User: An arginine on a helix of bacterial acylphosphatase sits among the target residues this nanobody is modelled to cover. How does the starting design meet it?

Target: MATHLHITGIVQGVGYRASFDAEARRLNLSGWVRNRRDGSVEALVDGPAEAIENIIAWSRRGPSLARVTDVHVSVVDSPPPHPGRFEVLPTA

Starting nanobody: EVQLLESGGGEVQPGGSLRLSCAASGFFVFLFDMSWYRQAPGKQREWVSTIDWKGKITYAESVKGRFTISRDNAKNTLYLQMSSLRAEDTAVYYCAKSLTLTSPSGLVTEYGYWGQGTLVTVKP

Predicted complex (target, then binder):
């Protein structure tokens, strides 16, 4: 089981993806983050409940230049492919 | 550490008003969905109202038009202004930090923390 985030707003070109990666690593989360061609940021995270809550709360604020308008959070059946790793994936 | 401290409960006559407060520490209320719940003696805890992290407000039908949820982000405090109180509003009121998720089977709401509650008694 893993947690999927779909993040919209002014979230590309402002360091969001790199900052998300850094925060996820700090929280020892597994998963990935990537930009989407529609301007959104997408992430999949897995870890202890407290760390999941913390990354969701962080994602709603983001780095100082970001303007986050929504974070849609869902539970998905597929865990991240590499337990213990957090990756930045290519834009899709 | 996360703490939620409710206050403002007491005894009130029917038709009266009270304002409940929930002081939060260990997190910022504006980054979470914040809710009030209540539990009358012998009954299950029931949802009263939510203000989500974007500021969208919803109420249980039984309190709509009588209760107002709000938050003060600078004080990191959630409020419930109660008016036109009735005997059926008698309950312990709890503040909660919540997280709502979507899953293949629908919406799943998970609550990490509740306060200890504050008692509201509306005299018969």
């Amino acid at each position: 089981m893993a947690t999927h985030l779909h993040i919209t707003g002014i979230v590309q070109g402002v360091g969001y993806r790199a900052s998300f990666d850094a925060e996820a690593r700090r929280l020892n989360l597994s998963g990935w983050v990537r930009n989407r061609r529609d301007g959104s940021v997408e992430a999949l995270v897995d870890g202890p409940a407290e760390a999941i809550e913390n990354i969701i709360a962080w994602s709603r604020r983001g780095p100082s230049l970001a303007r986050v308008t929504d974070v849609h959070v869902s539970v998905v059946d597929s865990p991240p492919p590499h337990p213990g790793r957090f990756e930045v994936l290519p834009t899709a | 550490e996360v703490q939620l401290l409710e206050s403002g409960g007491g005894e009130v006559q029917p038709g009266g008003s009270l304002r409940l407060s929930c002081a939060a520490s260990g997190f910022f209320v504006f980054l979470f969905d914040m809710s009030w719940y209540r539990q009358a003696p012998g009954k299950q805890r029931e949802w009263v109202s939510t203000i989500d992290w974007k500021g969208k407000i919803t109420y249980a039908e039984s309190v709509k038009g009588r209760f107002t949820i709000s938050r003060d982000n600078a004080k990191n405090t959630l409020y419930l202004q109660m008016s036109s109180l009735r005997a059926e509003d008698t309950a312990v009121y709890y503040c909660a930090k919540s997280l709502t998720l979507t899953s293949p089977s629908g919406l799943v709401t998970e609550y990490g923390y509740w306060g200890q509650g504050t008692l509201v008694t509306v005299k018969p």

Reply: All structures and binding effects here are inferred by computation, not observed. Numbering is sequential along each chain, not by an antibody scheme.

That arginine, target Arg60, touches Trp53 in the binder's CDR2 and hydrogen-bonds to the backbone of Leu31 in CDR1. Binder Leu31, Phe32, Lys97 and Leu99 meet the helix, while Trp53, Lys54, Leu101 and Thr102 reach the neighbouring strand.

User: Is the mutant with lysine 54 to aspartate and threonine 102 to asparagine predicted to be the better binder?

Reply: No, it is predicted to be worse, so the start stays. Binder Lys54 originally forms a salt bridge with target Asp70, and Thr102 bonds backbone to backbone with target Val75. The mutant has no reliable placement. Aspartate may repel Asp70, but neither substitution is tested alone.

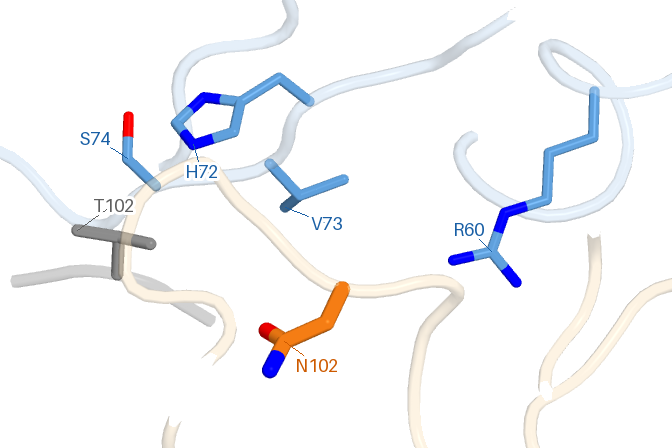
Threonine 102 to asparagine, overlaid on the earlier pose, with the old side chain gray, the new one orange and target Arg60, His72, Val73 and Ser74 blue. Each close-up shows one of several predicted models, with close polar atoms joined by dashes; some don't hold up in repeat predictions, and the text doesn't count them.

User: Does phenylalanine 30 to aspartate with leucine 101 to valine bind worse than the start?

Reply: No, it is predicted to bind far better and becomes the best design so far. Binder Phe30 has no steady partner, whereas Asp30 pairs its negative charge with target Arg61. In CDR3, the shorter Val101 keeps target Val73 and trades Val75 for Ser74, while binder Pro104 settles against Val75. Both charge pairing and a closer fit along the strand may contribute.

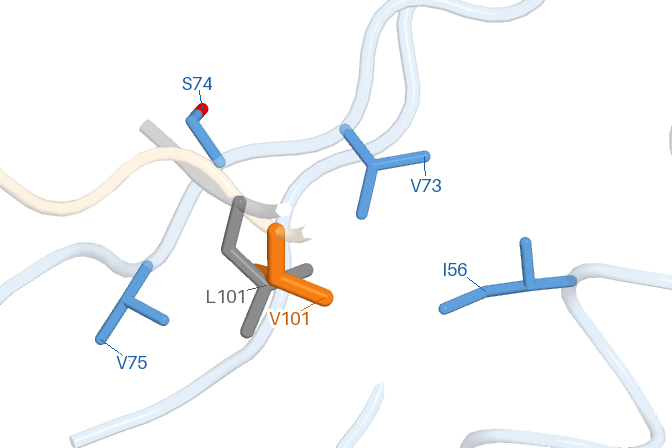
Leucine 101 to valine, with target Ile56, Val73, Ser74 and Val75.

User: Is phenylalanine 32 to aspartate with tryptophan 53 to tyrosine a stronger binder than that?

Reply: No, it is predicted to be much weaker and is dropped. Binder Phe32 rests on target Glu53 and Ala57, and Trp53 on target Arg60 and Asp70, but the mutant's position is uncertain. An acid near Glu53 and a smaller ring beside Arg60 are both plausible costs.

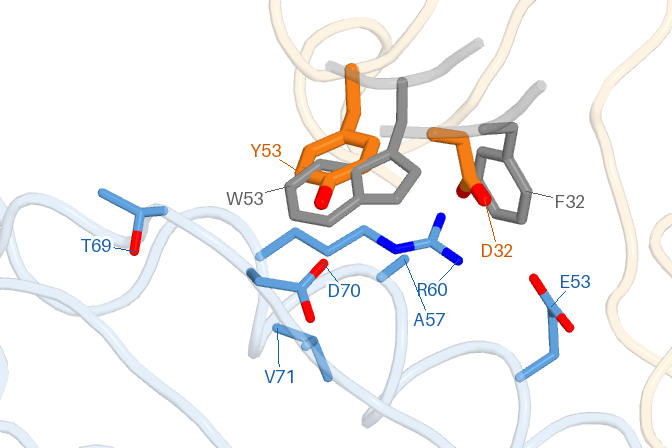
Tryptophan 53 to tyrosine and phenylalanine 32 to aspartate, with target Glu53, Ala57, Arg60 and Asp70.

User: Would tryptophan 53 to aspartate with leucine 99 to phenylalanine be preferred for engaging the target?

Reply: No, the best design so far is expected to bind far better. Its Trp53 lies against target Arg60 and Asp70, and its Leu99 against target Ile56. The mutant finds no convincing fit, perhaps because aspartate replaces a broad ring with a charge near Asp70, or because phenylalanine crowds Ile56.

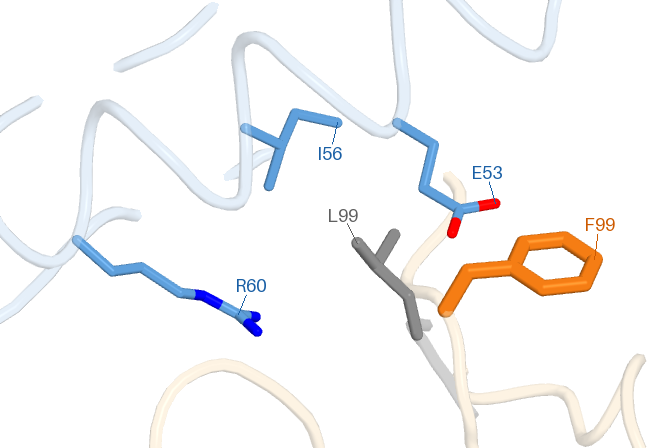
Leucine 99 to phenylalanine, overlaid on the earlier pose, with target Glu53, Ile56 and Arg60.

User: My colleague thinks glycine 112 to isoleucine binds more poorly than the best design so far. Is that true?

Reply: No, it is predicted to bind more strongly, so Ile112 is carried forward. Neither residue at this CDR3 position touches the target steadily, so contacts do not explain the gain. Replacing flexible glycine with a branched residue might steady the loop.

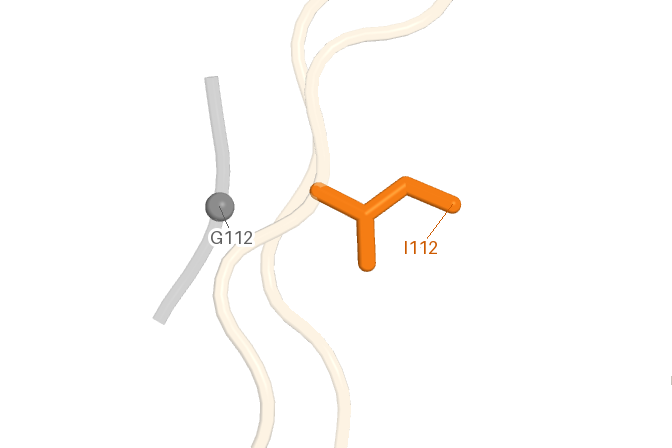
Glycine 112 to isoleucine, with no target residue close enough to draw.

User: If tryptophan 53 to leucine goes into the binder, is the complex more or less stable?

Reply: Far less stable, by prediction, and tryptophan stays. Its ring spans target Arg60, Asp70 and Val71, whereas the leucine mutant cannot be placed with confidence. This lone substitution suggests that hydrophobicity is not enough and that the broad, flat ring matters.

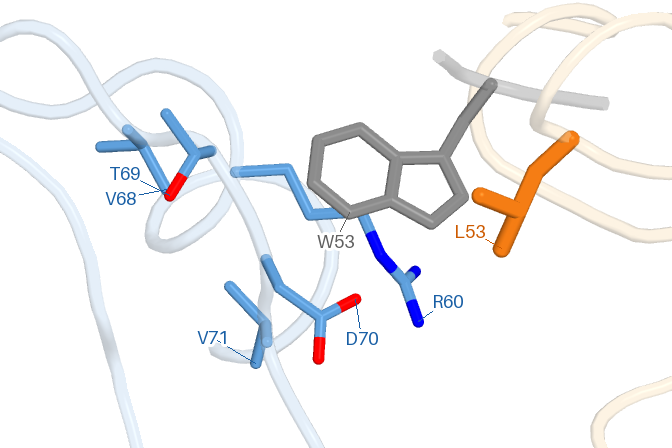
Tryptophan 53 to leucine, with target Arg60, Asp70 and Val71.

User: Is leucine 31 to isoleucine with phenylalanine 32 to tyrosine predicted to be the better binder?

Reply: No, it is predicted to be far worse, and neither is kept. Binder Ile31 retains target Ala57 and the backbone bond to Arg60, but leans on Arg60 instead of Arg61. Binder Tyr32 keeps the old ring's contacts and adds a hydrogen bond to target Glu53. Binder Phe28 and Leu99 also gain helix contacts.

However, binder Val101 loses target Ser74, and Thr102 loses its backbone bonds to target Val73 and Val75. Extra contact with the helix apparently cannot repay the loss of strand pairing.

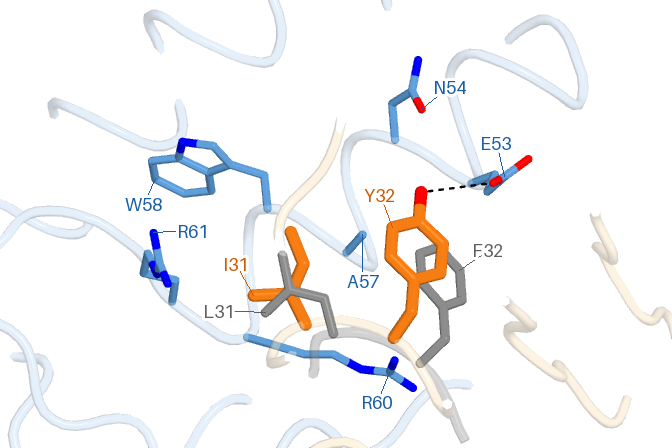
Leucine 31 to isoleucine and phenylalanine 32 to tyrosine, with target Glu53, Ala57, Arg60 and Arg61.

User: Is tryptophan 53 to serine with threonine 102 to leucine worse at binding than the best design so far?

Reply: Yes, it is predicted to be much worse. Binder Trp53 covers target Arg60, Asp70 and Val71, while binder Thr102 pairs with the backbone of target Val73 and Val75 and touches Ser74. No dependable arrangement emerges for the mutant. Serine is probably too small to replace the ring, and leucine may suit strand pairing less well than threonine.

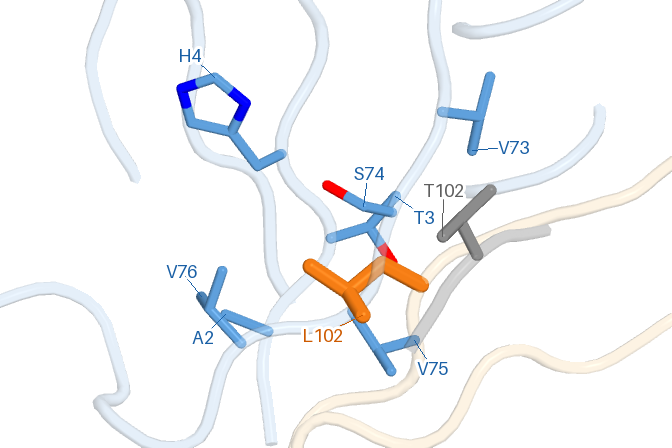
Threonine 102 to leucine, overlaid on the earlier pose, with target Val73, Ser74, Val75 and Val76.

User: Does phenylalanine 32 to arginine make a stronger binder?

Reply: No, the two are computed to be comparable, and phenylalanine stays. Binder Arg32 keeps target Ala57 and exchanges packing against Glu53 for a hydrogen bond to Asn54. Elsewhere, binder Lys54 swaps its salt bridge with target Asp70 for a bond to the Thr69 backbone, and binder Thr102 gains one to target His72. These trades may roughly cancel.

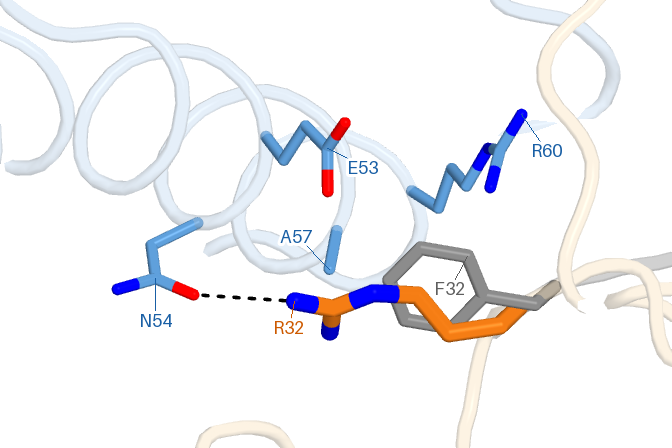
Phenylalanine 32 to arginine, with target Glu53, Asn54, Ala57 and Arg60.

User: Would aspartate 30 to serine with leucine 99 to threonine be preferred for engaging the target?

Reply: No, the best design so far is expected to bind much better. Its Asp30 pairs with target Arg61 and its Leu99 rests on target Ile56, while the mutant's placement is unresolved. Serine lacks the charge and threonine has less hydrophobic reach, so either could be responsible.

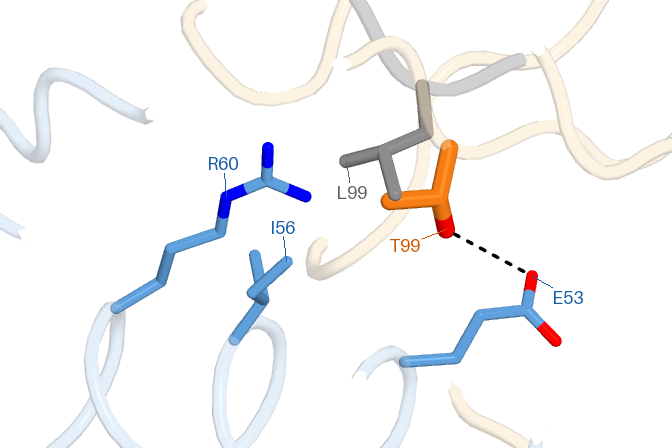
Leucine 99 to threonine, with target Glu53, Ile56 and Arg60.

User: Does tryptophan 53 to arginine with serine 103 to alanine bind more poorly, as my colleague thinks?

Reply: Yes, predicted binding is far poorer. Binder Trp53 lies across target Arg60, Asp70 and Val71, whereas binder Ser103 only grazes target Val75. The mutant has no trustworthy fit. Losing the ring and putting a positive charge beside Arg60 seems the likelier cause, though the substitutions are not separated.

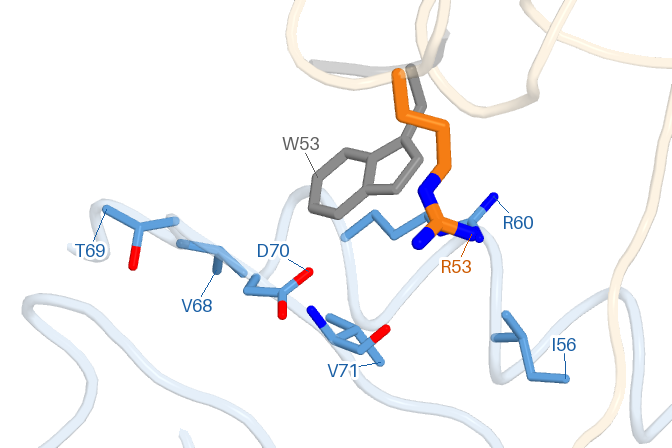
Tryptophan 53 to arginine, overlaid on the earlier pose, with target Arg60, Asp70 and Val71.

User: With phenylalanine 28 to valine and leucine 99 to methionine, is the complex more or less stable?

Reply: It is modelled as less stable, so both are dropped. Binder Phe28 brushes target Arg61, and Val28 has no steady partner. Binder Met99 keeps leucine's contact with target Ile56 and adds Glu53. These small changes do not clearly explain the loss, though flexible methionine may cost more to hold in place.

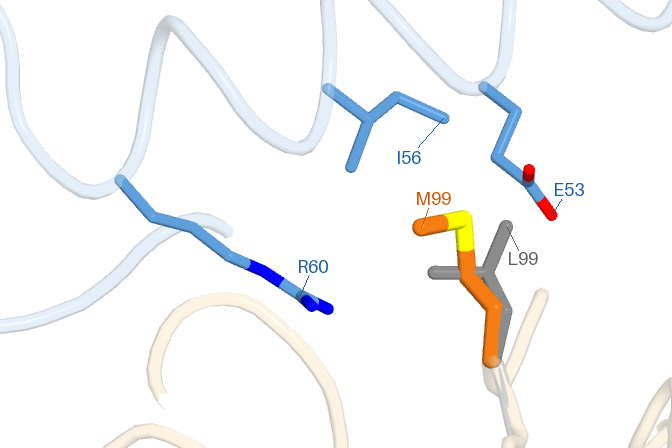
Leucine 99 to methionine, with target Glu53, Ile56 and Arg60.

User: Is lysine 97 to tyrosine with proline 104 to arginine predicted to be the better binder?

Reply: No, it is predicted to be far worse. Binder Lys97 forms a salt bridge with target Glu53, and binder Pro104 sits against target Val75. Where the mutant sits is unclear. Tyrosine gives up the charge pair and arginine replaces a compact, rigid ring, and both may matter.

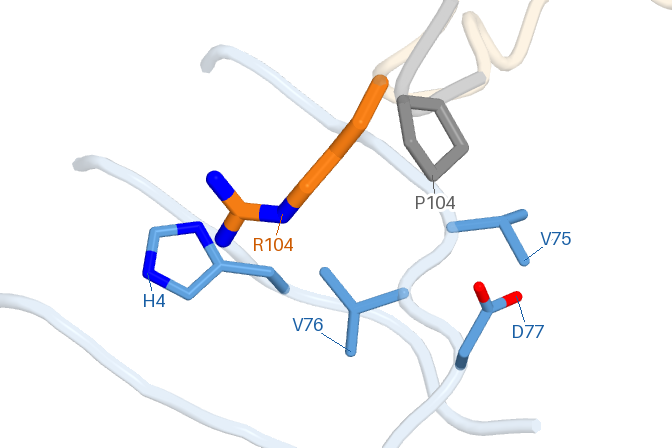
Proline 104 to arginine, with target His4, Val75, Val76 and Asp77.

User: Is leucine 31 to glutamate with valine 101 to leucine worse at binding than the best design so far?

Reply: Yes, it is computed to be much worse. Binder Glu31 keeps leucine's contacts with target Ala57, Arg60 and Arg61 and adds a salt bridge to Arg61. Binder Leu101 keeps target Val73 but trades Ser74 for Val75, which binder Pro104 loses. Target Glu53 now touches binder Leu99 instead of Phe32. The longer Leu101 may displace the proline, or the new salt bridge may not repay partly burying a charge.

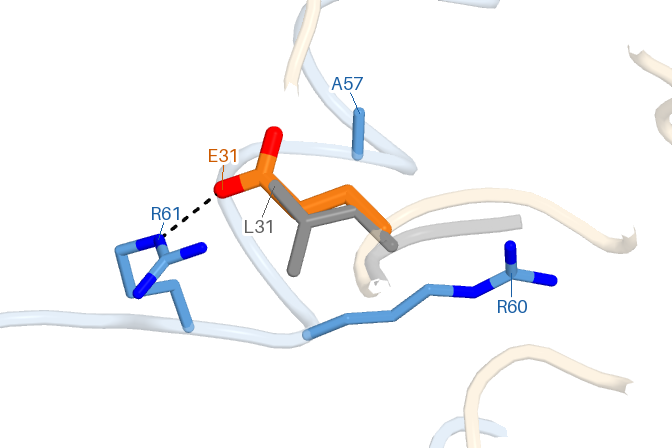
Leucine 31 to glutamate, with target Ala57, Arg60 and Arg61.

User: Does phenylalanine 28 to aspartate with phenylalanine 32 to tryptophan make a stronger binder?

Reply: Yes, it is predicted to be stronger, and both are kept. Where binder Phe28 only skims target Arg61, Asp28 forms a salt bridge with it. Binder Trp32 offers a larger ring to the same partners, target Glu53 and Ala57, and binder Leu31 gains packing against target Arg60. Either substitution, or both, could account for the gain.

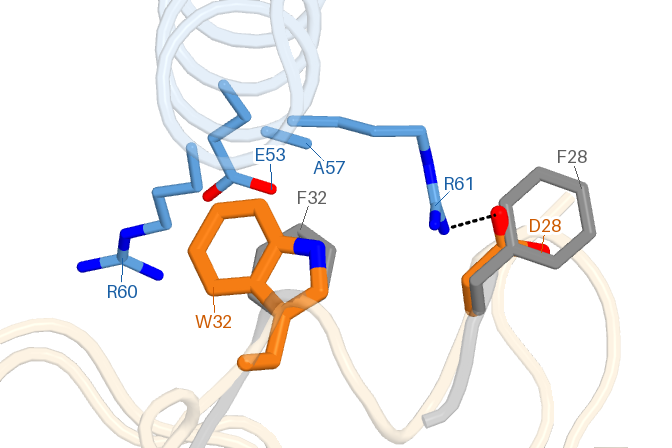
Phenylalanine 32 to tryptophan and phenylalanine 28 to aspartate, with target Glu53, Ala57, Arg60 and Arg61.

User: Would serine 103 to leucine be preferred over the best design so far?

Reply: Yes, it is expected to bind better and is carried forward. Both serine and leucine make only glancing contact with target Val75, so the contacts leave the gain unexplained. An effect on the shape of CDR3 is possible.

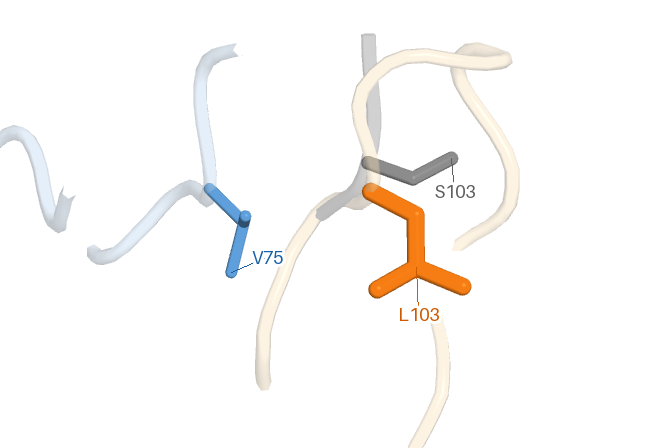
Serine 103 to leucine, with target Val75.

User: Which design is best overall?

Reply: That last mutant, which is predicted to bind far better than the start and has a confidently modelled interface. It differs from the start by carrying Asp28, Asp30, Trp32, Val101, Leu103 and Ile112.

Final nanobody: EVQLLESGGGEVQPGGSLRLSCAASGFDVDLWDMSWYRQAPGKQREWVSTIDWKGKITYAESVKGRFTISRDNAKNTLYLQMSSLRAEDTAVYYCAKSLTVTLPSGLVTEYIYWGQGTLVTVKP

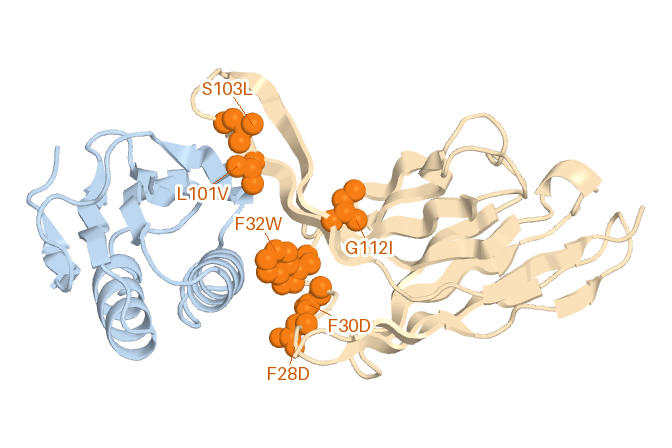
The whole final complex, with the target pale blue, the binder pale orange and side chains that differ from the start as orange spheres.

User: What does this target want from a binder?

Reply: On the helix, the predictions favor acids at binder positions 28 and 30 for target Arg61, leucine at 31 against target Ala57, Arg60 and Arg61, and a large side chain such as tryptophan at 32. Binder Lys97 complements target Glu53, and binder Leu99 suits target Ile56. Binder Trp53 bridges helix and strand, with Lys54 beside it pairing with target Asp70.

Along the strand, they favor compact binder residues: Val101 against target Val73 and Ser74, Thr102 bonding to the backbone of Val73 and Val75, and Pro104 against Val75 to Asp77. Binder Leu103 and Ile112 are favored despite little or no contact.

They argue against replacing binder Trp53, since every mutant lacking it fares far worse. More tentatively, because the evidence comes from paired substitutions, they disfavor acids at 31 or 32, other side chains at 99, removing the charged partners, and gaining helix contacts at the expense of strand pairing.